Shaping a minibinder against RsbS

The binder covers a patch of the bacterial RsbT antagonist protein RsbS made of a largely hydrophobic helix, its flanking loops, a neighboring strand and the edge of another helix.

Target sequence: MTSGPRLFSILRQGSILIASIHTALDDSQLERFREDLIDRIGRDRAKGVIIDVAALDVVDSFATRTLRGIAEMARLRGAQTVVVGIQPDVAFVIVQLGMDTGSLVTALDLEEGLTHLAATAGASIGPAR

Starting binder, 63 residues: SPITREEFEKKAKEKLDSAFKYLDDNADILFPGDSPEEIKEKKKKLKRILYNAFENYLSKYDQ

All structures and outcomes here are computed predictions, not laboratory measurements. Each trial changes binder residues in the parent, the best design so far, and only improvements are carried forward.

Will Y22W/R48K, in the binder's first and second helices respectively, let it engage the target more strongly? The starting design has no reliable placement, so the old contacts are unknown. Yes, predicted binding is stronger, and both changes stay. W22 rests on target V95 and Q96, while K48 grazes T106. The larger ring may bury more hydrophobic surface, though neither change is tested alone.

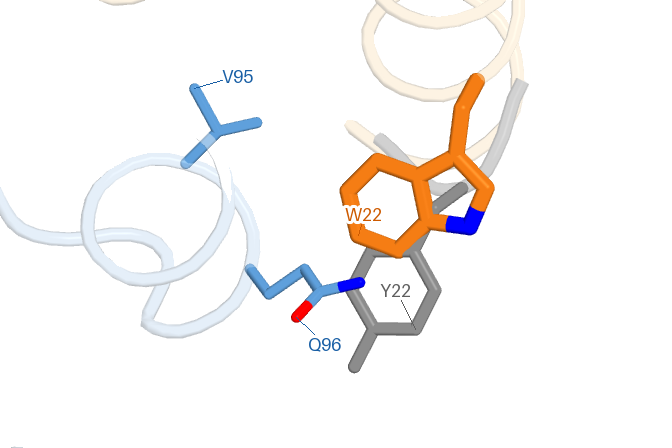
Y22W beside target V95 and Q96, with the old side chain gray, the new one orange and target residues blue. Here and below, any dashes link polar atoms that lie close in one sampled model; the text goes by what most predictions agree on, which may be fewer bonds.

Which way does binding move with A53G/E55R? In the second helix, A53 lies against target I86, Q87 and P88, and E55 skims L108. Sharply upward in the prediction, making this the parent. G53 only brushes the target, R55 lies on target L108 and forms a salt bridge with E112, and binder N56 gains contact with I86 as F54 leaves P88. Glycine may allow a closer approach, while arginine complements the nearby negative charge.

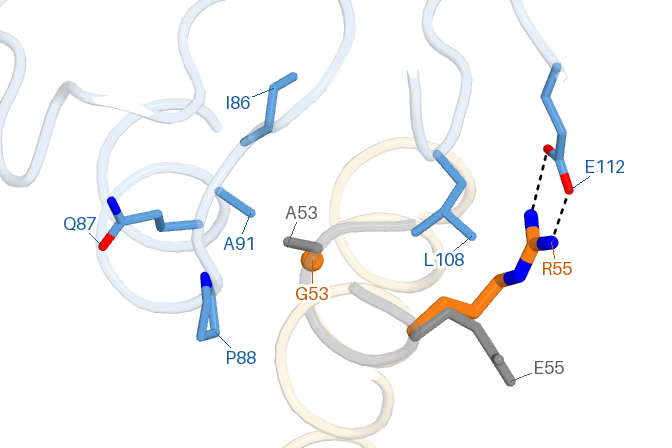
A53G/E55R with target I86, Q87, P88, A91, L108 and E112.

Does K48S/L50W weaken the binder? K48 grazes target T106, and L50, in the second helix, nestles against A91, F92 and V95. Yes, predicted binding is much weaker. The binder can no longer be placed reliably, perhaps because tryptophan overfills leucine's space.

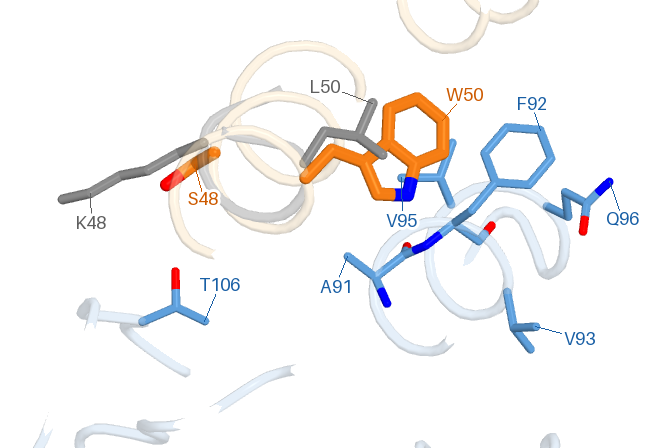
K48S/L50W overlaid on the parent's pose, near target A91, F92, V95 and T106.

Is F31W/I49Q a gain, a loss or a wash? Loop residue F31 covers target G98, and second-helix I49 meets A91, I94 and T106. A large predicted loss, with no dependable pose. Burying a polar amide at 49 is plausibly costly, although the larger ring at 31 could contribute.

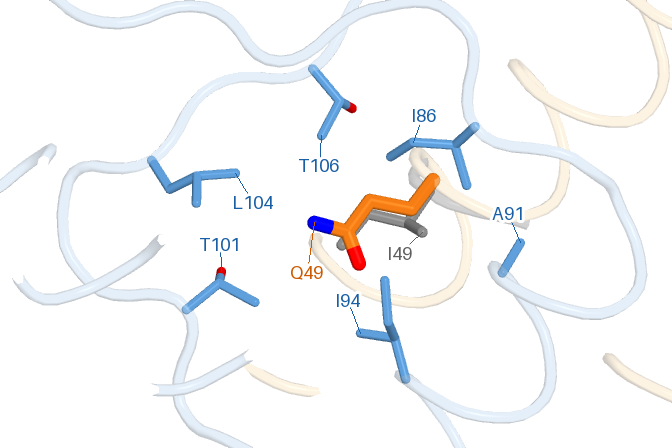
I49Q overlaid on the parent's pose, near target I86, A91, I94 and T106.

Does L50F/N52F help or hurt? L50 contacts target A91, F92 and V95, while N52 hydrogen-bonds to T106 and touches A107 on the strand. It hurts predicted binding badly, leaving the placement uncertain. Two rigid rings may be too bulky for this face of the helix.

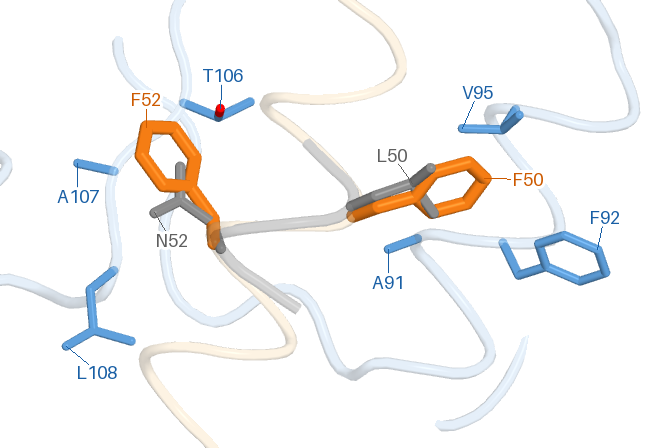
L50F/N52F overlaid on the parent's pose, near target A91, F92, V95, T106 and A107.

Is L23Q/N52W likely to harm binding? First-helix L23 leans on target V95, and N52 meets T106 and A107. Yes, severe harm is predicted, and no convincing pose emerges. Glutamine may spoil the hydrophobic cover over V95, and tryptophan may crowd the strand.

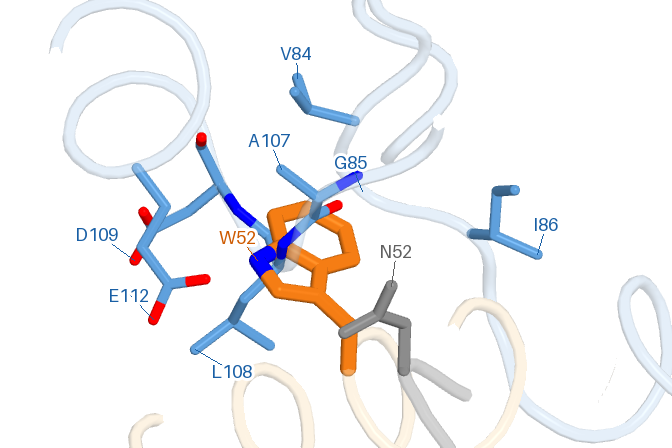
N52W overlaid on the parent's pose, near target I86, A107 and L108.

Will D28G/Y57Q strengthen engagement? D28, in the first helix, has no consistent target contact, and Y57, in the second, rests on target P88. Yes, modelled binding is stronger, and both changes join the parent. Q57 still meets P88 and G28 still lacks a partner, so the contacts do not explain the gain.

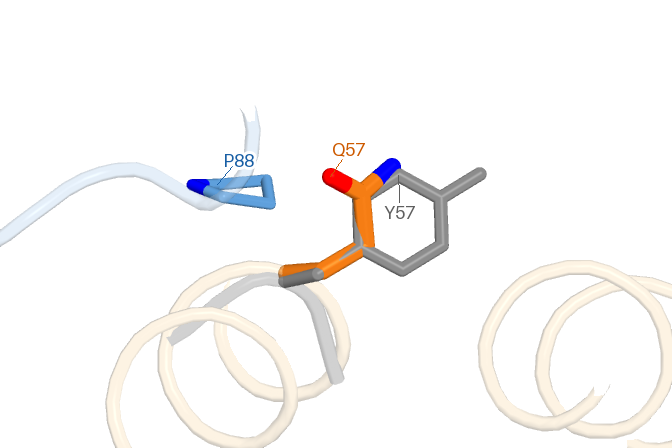
Y57Q beside target P88.

Where does K45D/N52I take binding? Second-helix K45 hydrogen-bonds to the backbone of target G102, and N52 to T106. Predicted binding stays about level, so the parent stands. Both bonds go, but D45 touches G102 and I52 touches A107. Binder W22, K42 and L50 lose packing against F92, D100 and A91, respectively. Neither hydrogen bond appears essential.

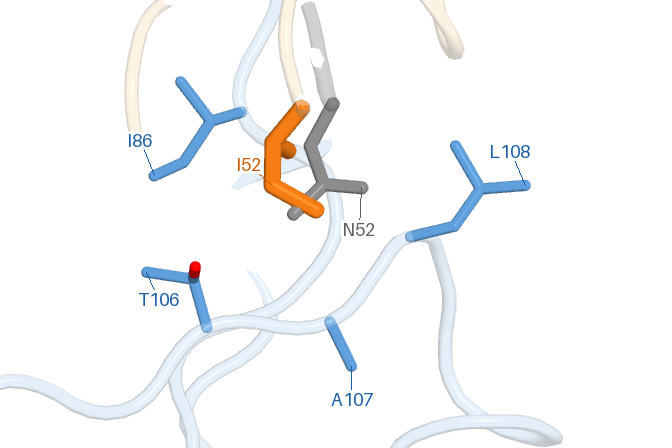
N52I with target I86, T106, A107 and L108.

Does G53D/N56W make a weaker binder? G53 brushes target I86, Q87, P88 and A91, and N56, a turn along, contacts I86. Yes, far weaker in the prediction, with no trustworthy placement. Aspartate probably forces charge into a tight space, and tryptophan may add crowding.

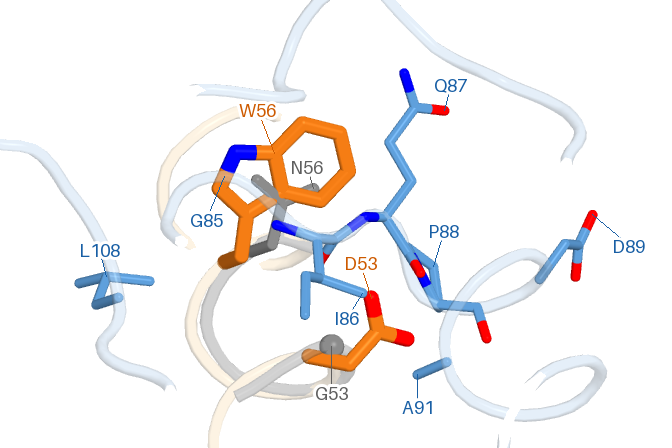
G53D/N56W overlaid on the parent's pose, near target I86, Q87, P88 and A91.

Gain, loss or wash for R55K/Q57L? R55 meets target L108 and pairs with E112, while Q57 rests on P88. A heavy predicted loss. K55 and L57 keep those same contacts, and although binder N56 stops packing against I86, the contacts hardly account for so large a drop.

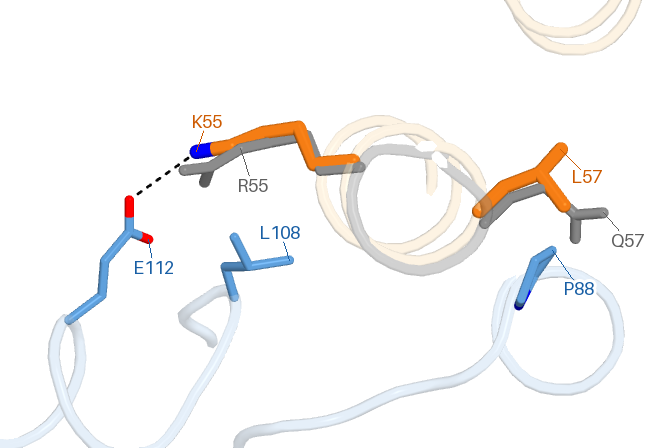
R55K/Q57L with target P88, L108 and E112.

Does L30F/N56Y help or hurt? L30, ending the first helix, covers target G98, and N56 contacts I86. It greatly hurts modelled binding. F30 stays on G98, while Y56 trades I86 for G85, Q87 and L108. The tyrosine ring may fit these loops poorly despite its wider reach.

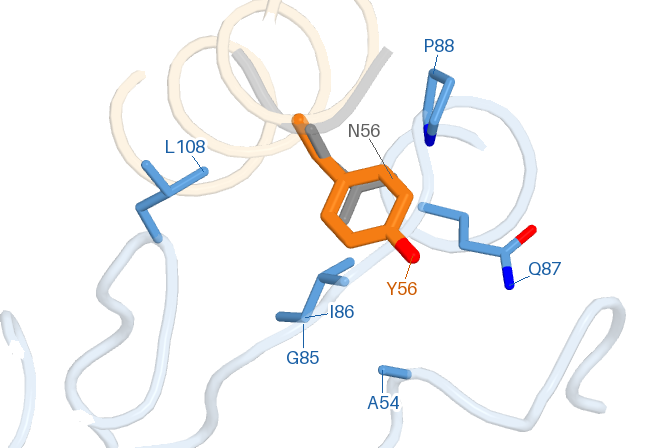
N56Y among target G85, I86, Q87 and L108.

Should F31Y/N52V be expected to harm binding? F31 covers target G98, and N52 meets T106 and A107. No, it is predicted to be roughly neutral, and the parent stays. Y31 keeps G98, and V52 lies against both strand residues without the hydrogen bond. A salt bridge forms between binder K15 and target D89 as that between binder K42 and target D100 breaks, possibly an even trade.

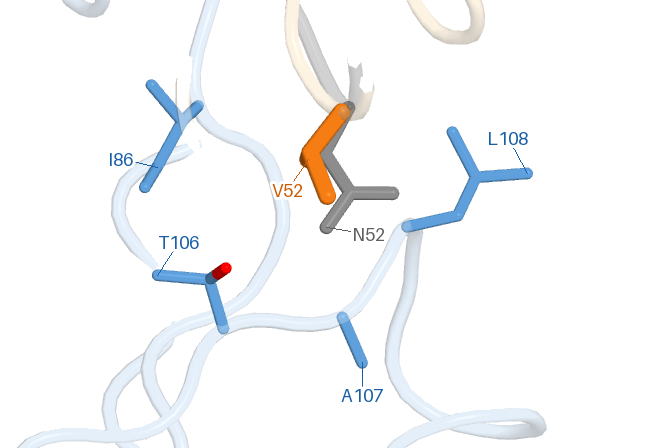
N52V with target I86, T106, A107 and L108.

Which way does binding move with K45A/Q57G? K45 bonds to the backbone of target G102, and Q57 rests on P88. Steeply downward in the prediction. A45 only skims T101, and G57 skims P88. Binder K15, F31 and I49 gain contacts while W22 and N56 lose some, suggesting a shifted fit. Glycine at 57 may also loosen the helix.

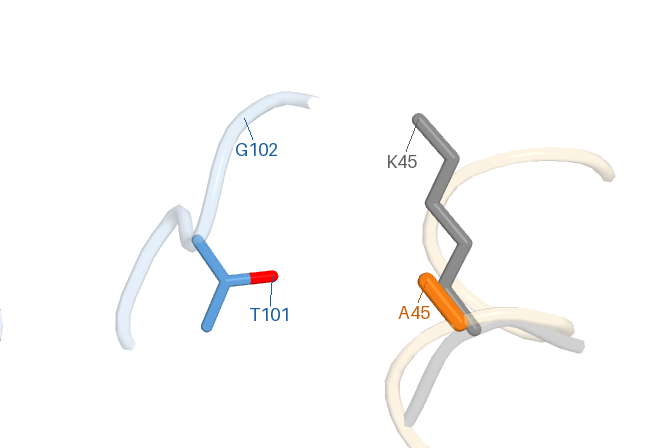
K45A beside target T101 and G102.

Is the binder weaker with L46K/L50V? Both second-helix leucines press on target V95, and L50 also reaches A91. Yes, it is predicted to be much weaker, with no settled pose. Lysine likely brings charge into a hydrophobic cluster, and valine may be too short to fill it.

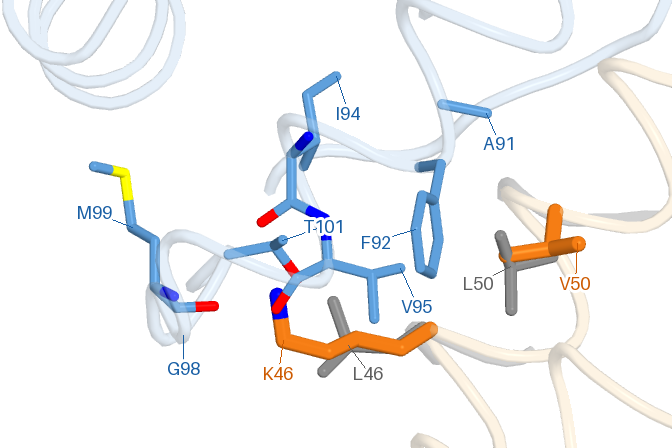
L46K/L50V overlaid on the parent's pose, near target A91, F92, I94 and V95.

Is F20L/N52I a gain, a loss or a wash? First-helix F20 has no lasting target contact, and N52 meets target T106 and A107. A predicted gain, and both changes are kept. L20 remains without a partner, while I52 spans T106, A107 and L108. Binder K15 pairs with D89, K48 bonds to the T106 backbone and I49 reaches I86, although K45 loses its bond to G102 and N56 its packing against I86. Isoleucine plausibly suits the strand, but it brought no gain alongside K45D, so the accompanying change seems to matter.

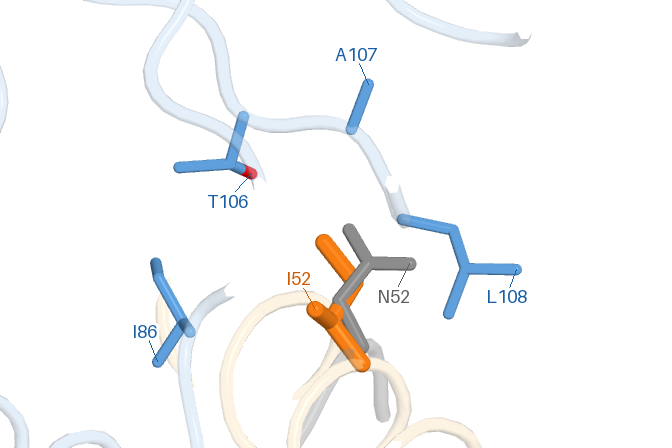
N52I against target I86, T106, A107 and L108.

Does L46F/K48N help or hurt? L46 presses on target V95, and K48 bonds to the T106 backbone. It hurts severely in the prediction, and the placement becomes unreliable. Phenylalanine may crowd V95, while asparagine may fall short of the strand.

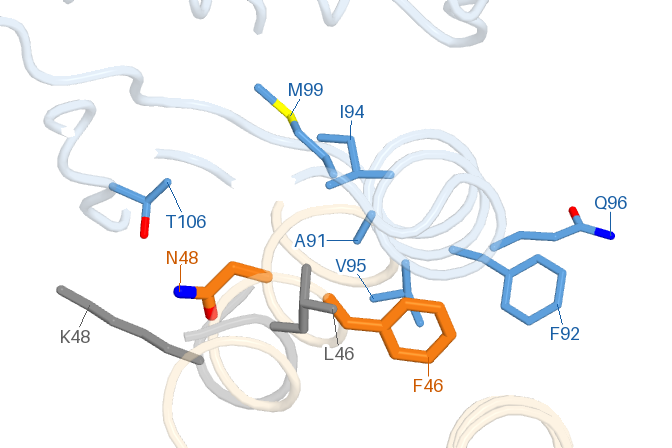
L46F/K48N overlaid on the parent's pose, near target I94, V95 and T106.

Is K45N/I52Y likely to be harmful? K45 lightly touches target T101 and G102, and I52 spans T106 through L108. Yes, very harmful to predicted binding. N45 has no stable contact and Y52 keeps isoleucine's partners, but binder K48 and N56 lose their hydrogen bonds to the backbone of T106 and L108. The ring may wedge the helix away from the strand.

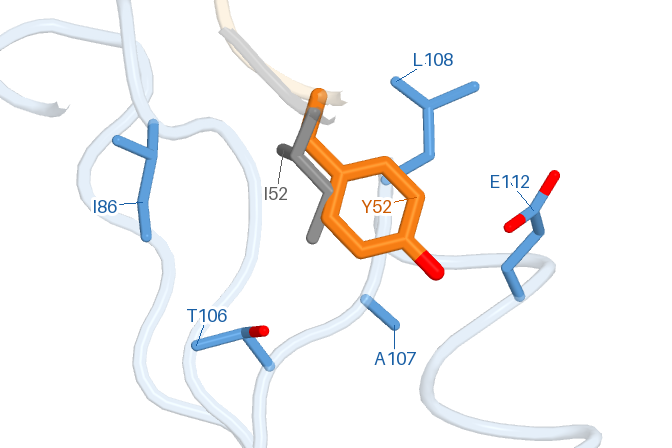
I52Y with target T106, A107, L108 and E112.

Will K48L/L50Y give a stronger hold? K48 bonds to the backbone of target T106, and L50 contacts A91 and V95. No, the predicted hold is far weaker, with no credible pose. Leucine's side chain cannot donate that bond, and tyrosine probably fits position 50 as poorly as the other rings.

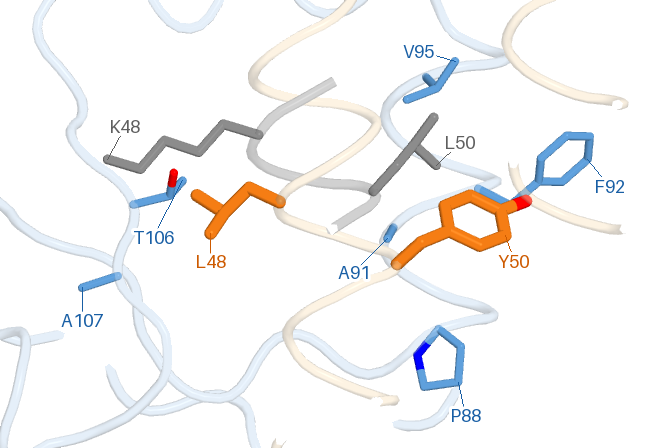
K48L/L50Y overlaid on the parent's pose, near target A91, F92, V95 and T106.

The best design carries F20L/Y22W/D28G/R48K/N52I/A53G/E55R/Y57Q and is predicted to bind far better than the start.

Its sequence: SPITREEFEKKAKEKLDSALKWLDDNAGILFPGDSPEEIKEKKKKLKKILYIGFRNQLSKYDQ

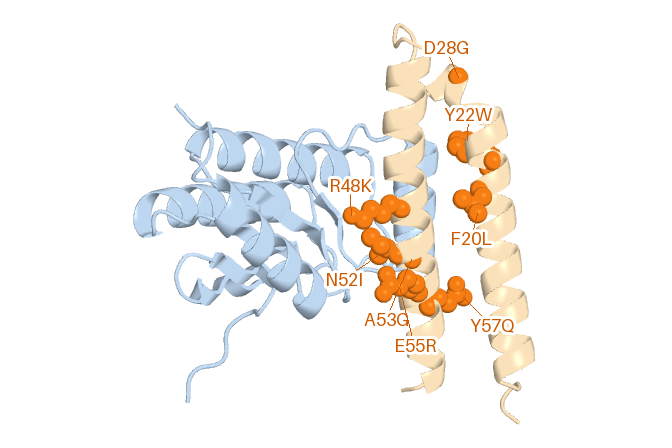
The whole final complex, with the target pale blue, the binder pale orange and side chains that differ from the start as orange spheres.

The predictions favor a close hydrophobic fit over target A91, I94 and V95, supplied by binder W22, L23, L46, I49 and L50. Beside it, binder A19 meets F92, and L30 and F31 cover G98. They also favor glycine at binder position 53 and a modest side chain at 52, where isoleucine appears in the best design and asparagine and valine are tolerated.

Around this core, the favored binder sets K15, K42 and R55 against acidic target D89, D100 and E112. Binder K48 and N56 hydrogen-bond to the target backbone, Q57 rests on target P88, and K60 bonds to target Q87.

Because changes come in pairs, advice on single positions is inferred. The predictions argue against aromatic rings at binder positions 46, 50, 52 and 56, polar or charged groups at 23, 46, 49 and 53, shortening L50, and assuming that lysine can stand in for R55.